Side-chain replacements in a nanobody against a Helicobacter glycosyl transferase

The target is a glycosyl transferase family 1 domain-containing protein from Helicobacter, and the sequence used may represent one domain of it. The modelled site is formed mainly by helices toward the C-terminal end, together with neighbouring loops.

Target sequence: MNISNYYPEKGQEMVLRAYYASQACIPLVFVGSLNSGHTLDRLKALKRHQLDTKYGFKEVLFFYDIERAAVLELCKAATLFLHGSYGDYECFPMVLLESMQYGTPFICTPVGNARELHADLVAGDTDQMATKINAILGDPTYYHHISTQLHKSIHNFTYEKIILKLLENTQ

The binder is a nanobody (VHH) of 117 residues, whose three variable loops are called CDR1, CDR2 and CDR3.

Starting design: QLQLVESGGGLVQAGGSMRLSCAASGFPEDSPIGWHRQAPGKQRELVAKIILSYTEYDDSVKGRFTISRDNTKNTVYLQMNSLKVEDTAVYYCAATGWVNRRGREYWGQGTQVTVSS

The two are predicted to dock like this:
Amino acid sequence: MNISNYYPEKGQEMVLRAYYASQACIPLVFVGSLNSGHTLDRLKALKRHQLDTKYGFKEVLFFYDIERAAVLELCKAATLFLHGSYGDYECFPMVLLESMQYGTPFICTPVGNARELHADLVAGDTDQMATKINAILGDPTYYHHISTQLHKSIHNFTYEKIILKLLENTQ
Amino acid sequence: QLQLVESGGGLVQAGGSMRLSCAASGFPEDSPIGWHRQAPGKQRELVAKIILSYTEYDDSVKGRFTISRDNTKNTVYLQMNSLKVEDTAVYYCAATGWVNRRGREYWGQGTQVTVSS
């Protein structure tokens, strides 16, 4: 699952390309409230005209401007979070909260102190992200290991500390 | 082309040490890789695996063997210490590769390790 606004950013395209290059067959879900520079239409076109042709069909759902309650339900159902943008701390704190509370793994780009949380969960490019998707989804022992480590990290990342970090970067 | 090549095997006395190498040509960096062994007359068994920074070992080798990775060389190592005669086997590295969106297991040719008393 990816949660970020549809900006002309590299993040959603990198996530979409990594998902297709991976062995994952579970549906990929995008959720965003804003769409700039025709980003959503470009992602749909990239899927239809390039990725489905090159790799075969995969189910990708693009949600736009849905209710917060529905976003929270999708987050609770997520097996893995994928986060591809620098400086999008609003979406990253939500992923951190879900990951630490429920032990749901994430993979992200190099943002803030993400490597300090867990270096295995940081991907610098599409190929690294695809490899990490395969590792996390392909081995139940590893999935459980990561899930347990993220849940234990709750002592180091309280909801208050995460919220304070978010407020520092909204300026 | 995906290819796994083992090296570093040979003859060693019991209590000795040896390091095996697995060159993983064409596999992405941080691809999951496992070391397996097959002793004469026995089934092939997993010895150690490495998944990103996570390592797992068979109970028979815990504390004696260490799996590690050098991503700059795309190579996985098995450091074998305190070797025993029962460690005598052909050692293989294995990984999953993807062709036409289907996972396939790839195996190296194997390297012989012989531990003499």
């Amino acid at each position: 699952m990816n949660i970020s606004n549809y900006y002309p950013e590299k993040g959603q395209e990198m996530v979409l390309r990594a998902y297709y290059a991976s062995q994952a067959c579970i549906p990929l879900v995008f959720v965003g409230s804003l769409n700039s520079g025709h980003t959503l239409d470009r992602l749909k076109a990239l899927k239809r005209h390039q990725l489905d042709t090159k790799y075969g069909f995969k189910e990708v759902l693009f949600f736009y401007d849905i209710e917060r309650a529905a976003v929270l339900e999708l987050c609770k159902a997520a097996t893995l979070f994928l986060h591809g943008s620098y400086g999008d701390y609003e979406c990253f704190p939500m992923v951190l909260l879900e990951s630490m509370q429920y032990g749901t793994p994430f993979i992200c780009t190099p943002v803030g102190n993400a490597r300090e949380l867990h270096a295995d969960l940081v991907a610098g490019d599409t190929d690294q992200m695809a490899t990490k998707i395969n590792a996390i989804l392909g081995d139940p022992t590893y999935y459980h290991h990561i899930s347990t480590q993220l849940h234990k990290s709750i002592h180091n990342f309280t909801y208050e500390k995460i919220i304070l970090k978010l407020l520092e970067n909204t300026q | 082309q995906l290819q796994l090549v083992e090296s570093g095997g040979g003859l060693v006395q019991a209590g000795g040490s040896m390091r095996l190498s697995c060159a993983a040509s064409g596999f992405p960096e941080d691809s999951p890789i496992g070391w397996h062994r097959q002793a004469p007359g026995k089934q092939r068994e997993l010895v150690a695996k490495i998944i990103l920074s996570y390592t797992e070992y068979d109970d028979s080798v815990k504390g004696r063997f260490t799996i590690s990775r050098d991503n700059t060389k795309n190579t996985v190592y098995l450091q074998m210490n305190s070797l025993k005669v029962e460690d005598t086997a052909v050692y293989y590295c294995a990984a999953t590769g993807w062709v036409n969106r289907r996972g396939r297991e790839y195996w190296g040719q194997g390297t012989q390790v012989t531990v003499s008393s």

Residues are numbered sequentially along each chain, not by an antibody scheme. All structures and effects on binding are computed, not measured, and reflect how a structure prediction model judges the interface.

1. With arginine in place of Ser53 in the binder's CDR2, predicted binding is reduced relative to the starting design. Neither version can be placed reliably on the target, so contacts cannot explain the difference. Serine stays.

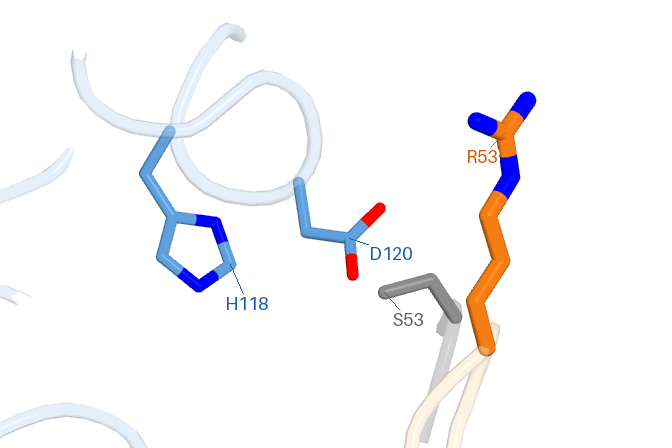
Arginine in place of Ser53 near target His118 and Asp120, with the old side chain gray, the new one orange and target residues blue. Throughout, dashed lines are the polar contacts of just the one model drawn; the discussion ignores those that don't recur across predictions.

2. With valine in place of Ile51 in CDR2, predicted binding is improved. The nanobody now takes up a well-defined position, with Val51 against the ring of target Tyr142. Valine is branched and nonpolar like isoleucine but one carbon smaller, and may fit more easily here. This mutant becomes the best design so far.

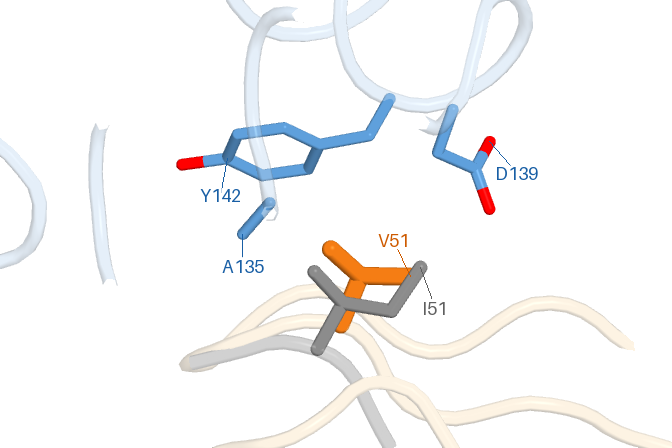
Valine in place of Ile51, with target Ala135, Asp139 and Tyr142.

3. Methionine in place of Pro32 in CDR1 is predicted to weaken binding greatly. Proline rests on target Ala135, whereas the mutant has no reliable placement. The long methionine may need more room than this spot offers, and it is not kept.

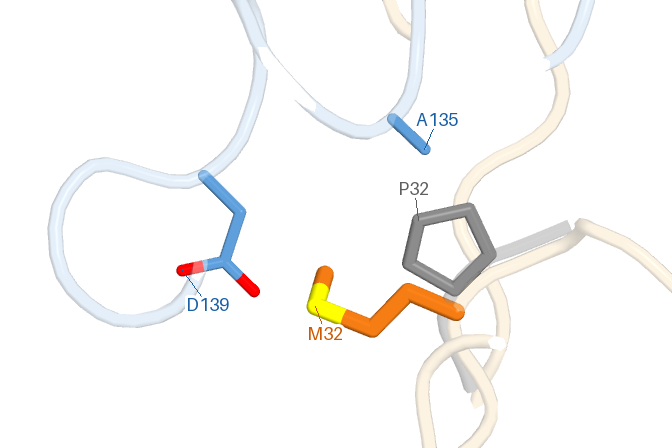
Methionine in place of Pro32, with target Ala135 and Asp139.

4. With isoleucine in place of Asp30 in CDR1, computed binding goes down sharply. Aspartate only grazes target Thr131, which does little to explain why the complex becomes uncertain without it. The position may favor a polar group, and Asp30 stays.

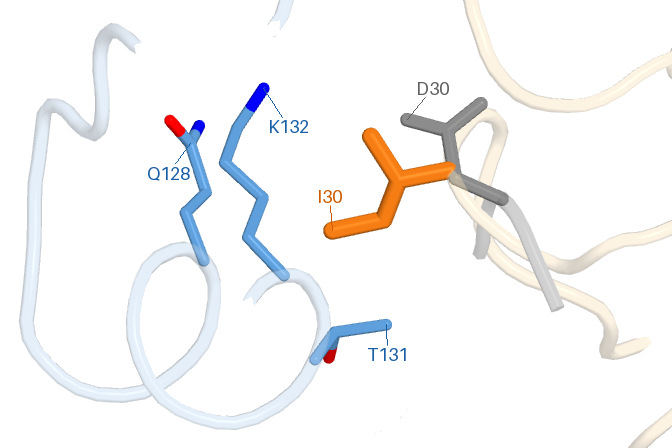
Isoleucine in place of Asp30, with target Gln128, Thr131 and Lys132.

5. Aspartate in place of Ser53 and leucine in place of Tyr54, both in CDR2, greatly reduce predicted binding. In the best design so far, Ser53 hydrogen-bonds to target Asp120 through its backbone and side chain, and Tyr54 lies against target Tyr142 and His145. The mutant lacks a dependable orientation and is set aside. Lost aromatic contact or repulsion from Asp120 could contribute, but the pair does not separate them.

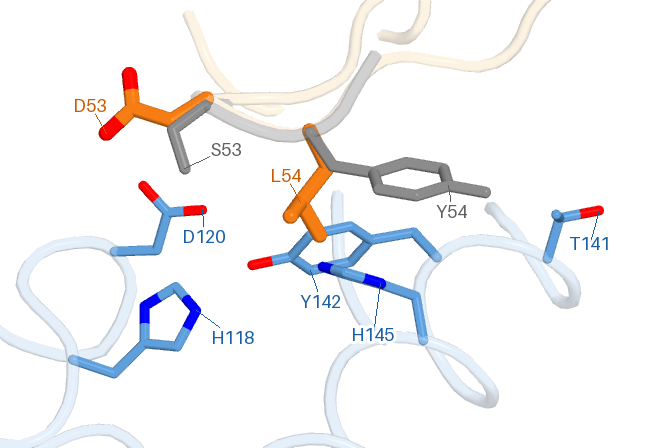
Aspartate in place of Ser53 and leucine in place of Tyr54, laid onto the earlier design's pose near target Asp120, Tyr142 and His145.

6. Serine in place of Pro28 in CDR1 is predicted to weaken binding. A faint contact with target Thr131 disappears, although binder Pro32 gains contact with target Asp139 and binder Trp98 with target Gly138. These shifts do not readily explain the decline. Proline is retained.

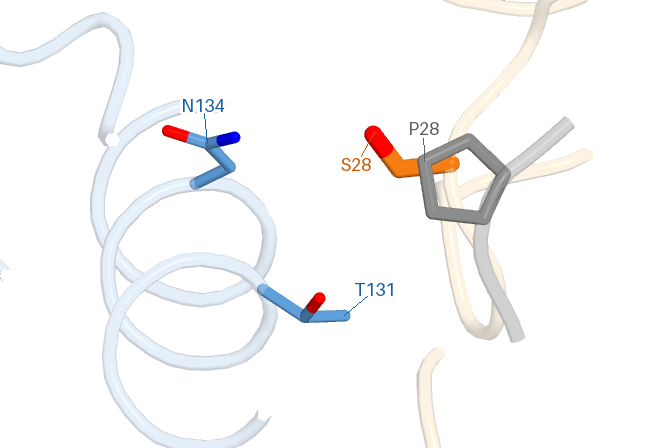
Serine in place of Pro28, with target Thr131 and Asn134.

7. With asparagine in place of both Leu52 and Tyr54 in CDR2, computed binding goes down steeply. Leu52 touches target Asp120, Lys132, Ala135 and Tyr142, while Tyr54 meets target Tyr142 and His145. The mutant has no clear bound arrangement, perhaps because small polar amides cover this partly nonpolar surface poorly. Neither replacement is kept.

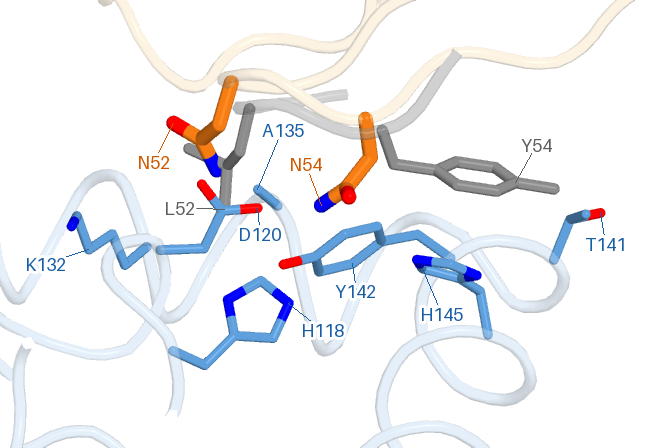
Asparagine in place of Leu52 and Tyr54, laid onto the earlier design's pose near target Ala135, Tyr142 and His145.

8. Histidine in place of Lys49 in CDR2 greatly reduces predicted binding. Lysine forms a salt bridge with target Asp139 and a hydrogen bond to target Thr141. Histidine, shorter and mostly uncharged, probably cannot reproduce these, and the mutant's placement is uncertain. Lysine stays.

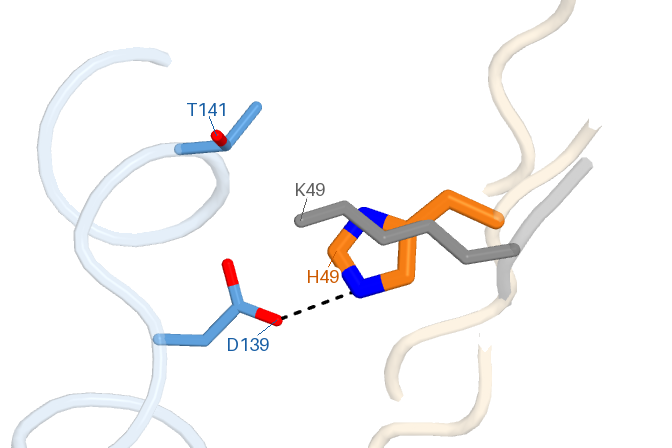
Histidine in place of Lys49, with target Asp139 and Thr141.

9. With isoleucine in place of Ser53, predicted binding is much reduced. Isoleucine has no hydroxyl to offer target Asp120, and no trustworthy complex emerges. A bulky nonpolar group may be unwelcome beside that carboxylate. The replacement is dropped.

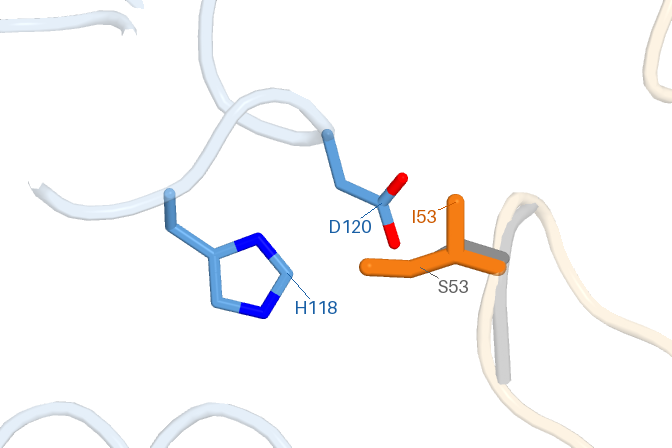
Isoleucine in place of Ser53, laid onto the earlier design's pose near target His118 and Asp120.

10. Proline in place of Ser53, with tryptophan in place of Tyr54, is predicted to weaken binding severely. Proline cannot donate serine's hydrogen bonds to target Asp120 and restricts the loop, while tryptophan may crowd target Tyr142 and His145. Either could account for the poorly defined complex, and neither is carried forward.

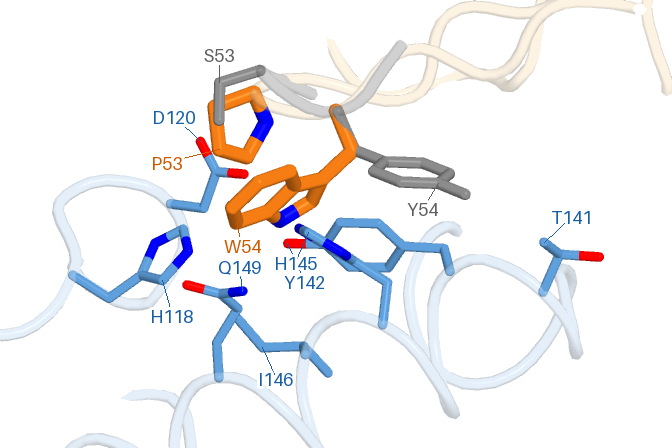
Proline in place of Ser53 and tryptophan in place of Tyr54, laid onto the earlier design's pose near target Asp120, Tyr142 and His145.

11. With aspartate in place of Glu56 in CDR2, computed binding goes down. Glutamate just reaches target Thr141, and the mutant cannot be positioned with confidence. Since the charge is the same, length may matter, though so light a contact is thin evidence. Glutamate stays.

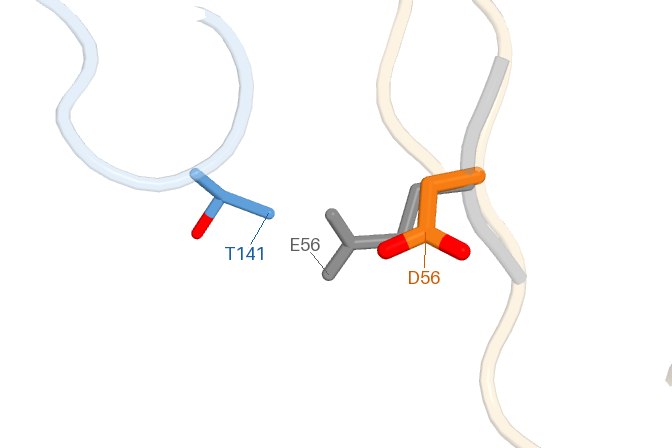
Aspartate in place of Glu56, with target Thr141.

12. Leucine in place of Arg101 in CDR3 reduces predicted binding. Arginine hydrogen-bonds to the backbone of target Tyr55 and lies along target Lys58 despite their like charges. Leucine's side chain cannot make that bond, which may be why the orientation becomes uncertain. Arginine is retained.

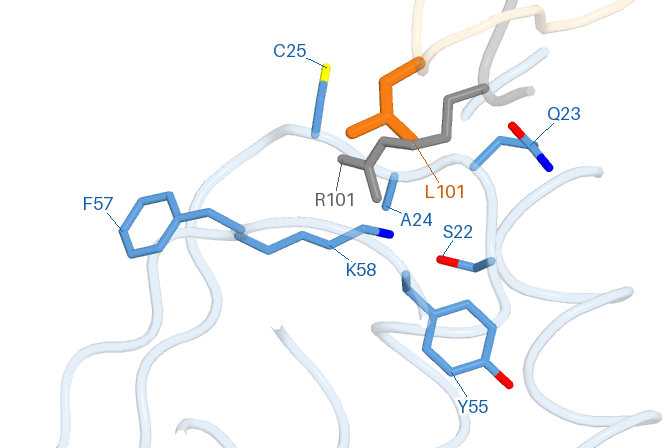
Leucine in place of Arg101, with target Gln23, Cys25, Tyr55, Phe57 and Lys58.

13. With threonine in place of Pro32 and aspartate in place of Ser53, computed binding goes up. Where proline meets target Ala135, threonine touches and hydrogen-bonds to target Asp139. Binder Asp30 also settles against target Thr131 and Asn134, hydrogen-bonding to the latter. Asp53 makes no lasting contact, so the bonds to target Asp120 go, and binder Leu52 leaves target Asp120 and Lys132. The CDR1 gains appear to outweigh these losses, though neither replacement can be credited alone. Serine is evidently dispensable in this setting, and both replacements enter the best design so far.

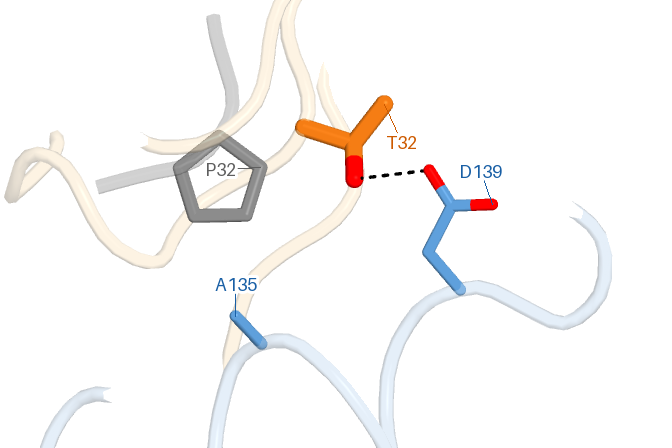
Threonine in place of Pro32, with target Ala135 and Asp139.

14. Alanine in place of Leu52, with glutamine in place of Tyr54, sharply reduces predicted binding. The original pair covers target Ala135, Tyr142 and His145, while the mutant finds no reliable position. As with mutant 7, loss of nonpolar and aromatic surface is a plausible cause, with each position's share unknown. Both original residues stay.

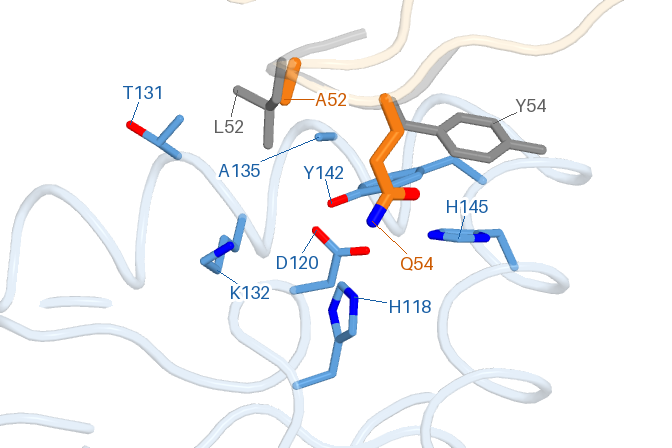
Alanine in place of Leu52 and glutamine in place of Tyr54, laid onto the earlier design's pose near target Ala135, Tyr142 and His145.

15. Leucine in place of Gly103 in CDR3 is predicted to strengthen binding. Glycine has no persistent contact, but leucine reaches target Gly138. That residue has no side chain, which probably leaves backbone surface open for leucine to cover. This mutant becomes the best design so far.

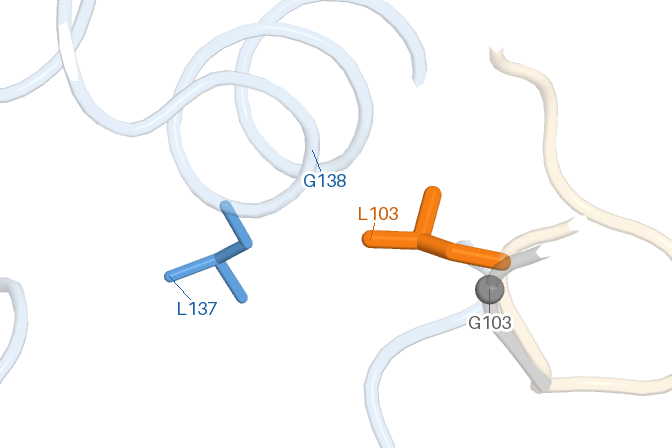
Leucine in place of Gly103, with target Leu137 and Gly138.

16. With threonine in place of Gly97 in CDR3, predicted binding is essentially unchanged. Neither residue engages the target consistently, in keeping with a neutral result. Glycine is kept.

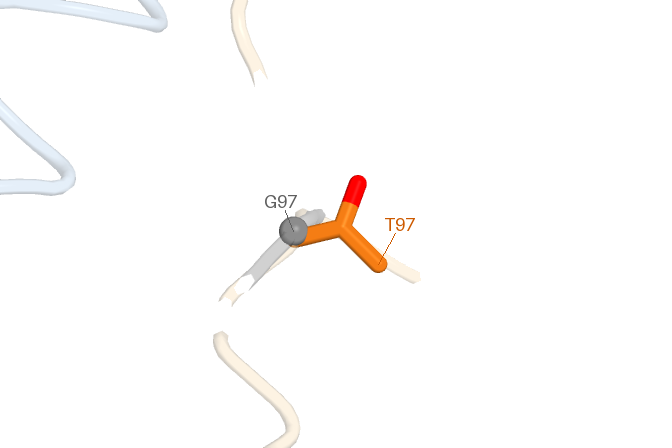
Threonine in place of Gly97, with no target residue close enough to be drawn.

17. Threonine in place of Pro28 in CDR1 and glutamate in place of Thr55 in CDR2 leave computed binding about the same. Neither position holds a contact with the target before or after, which may explain the tolerance. The pair is not adopted.

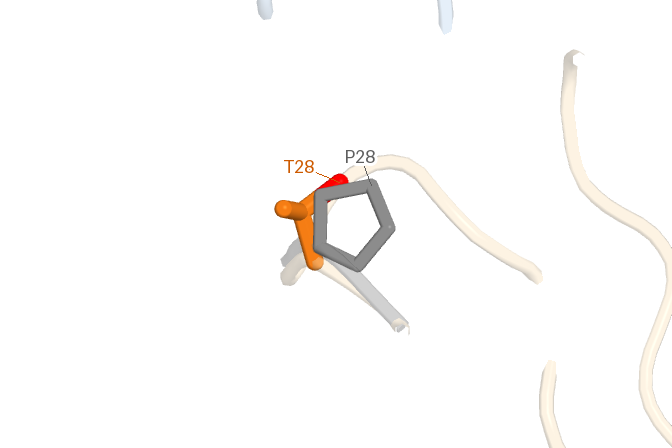
Threonine in place of Pro28, with no target residue near enough to show.

18. With methionine in place of Val51 and histidine in place of Glu56, both in CDR2, computed binding goes down. Valine sits against target Ala135 and Tyr142, whereas methionine keeps Tyr142 but trades Ala135 for Asp139 and Thr141. Histidine still touches target Thr141 but loses glutamate's hydrogen bond to it, and binder Lys49 gains packing against the same threonine. The lost bond or the added bulk at position 51 may outweigh the new contacts. Neither replacement is kept.

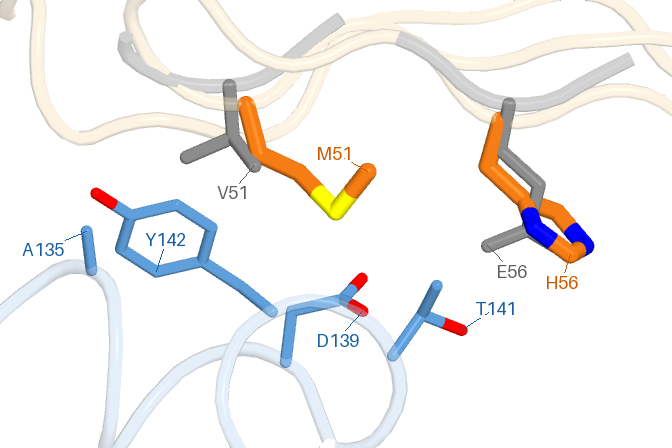
Methionine in place of Val51 and histidine in place of Glu56, with target Ala135, Asp139, Thr141 and Tyr142.

The best design overall is mutant 15, which differs from the start by Thr32, Val51, Asp53 and Leu103. Its predicted binding is greatly improved over the starting design, and its interface is modelled with confidence.

Final design: QLQLVESGGGLVQAGGSMRLSCAASGFPEDSTIGWHRQAPGKQRELVAKIVLDYTEYDDSVKGRFTISRDNTKNTVYLQMNSLKVEDTAVYYCAATGWVNRRLREYWGQGTQVTVSS

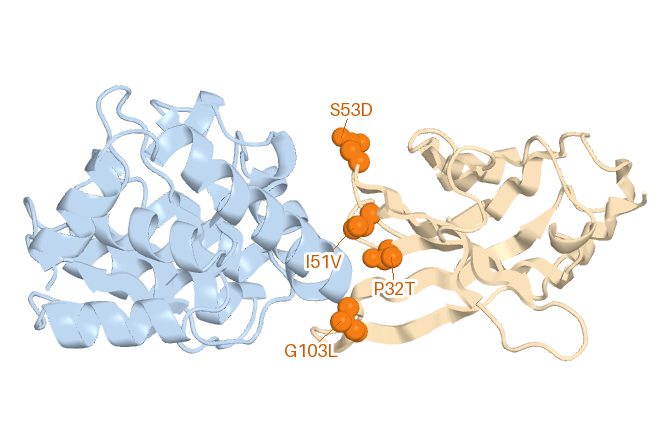
The whole final complex, with the target pale blue, the binder pale orange and the side chains that differ from the start as orange spheres.

The predictions favor a binder whose CDR2 covers target Ala135, Tyr142 and His145 with nonpolar and aromatic side chains: a compact valine at 51, leucine at 52 and tyrosine at 54. Beside this patch, they favor polar partners for target Asp139 and Thr141. Binder Lys49 reaches both with its long, positively charged side chain, Thr32 hydrogen-bonds to the aspartate, and Glu56 to the threonine. Binder Asp30 adds a hydrogen bond to target Asn134.

In CDR3, the modelled interface uses large side chains. Trp98, which is never varied, contacts target Gln23, Asn134, Leu137 and Gly138, and binder Leu103 adds nonpolar cover over that glycine. Binder Arg101 supplies hydrogen bonds to the backbone of target Tyr55 and Phe57.

The predictions disfavor trading Leu52 and Tyr54 together for smaller or more polar residues, shortening Glu56, and placing histidine at 49 or leucine at 101. They also disfavor isoleucine at 30, methionine at 32, and bulky arginine or isoleucine at 53. Binder positions 28, 55 and 97 make little or no contact and offer no computed gain in the mutants tried, and serine at 28 reduces predicted binding.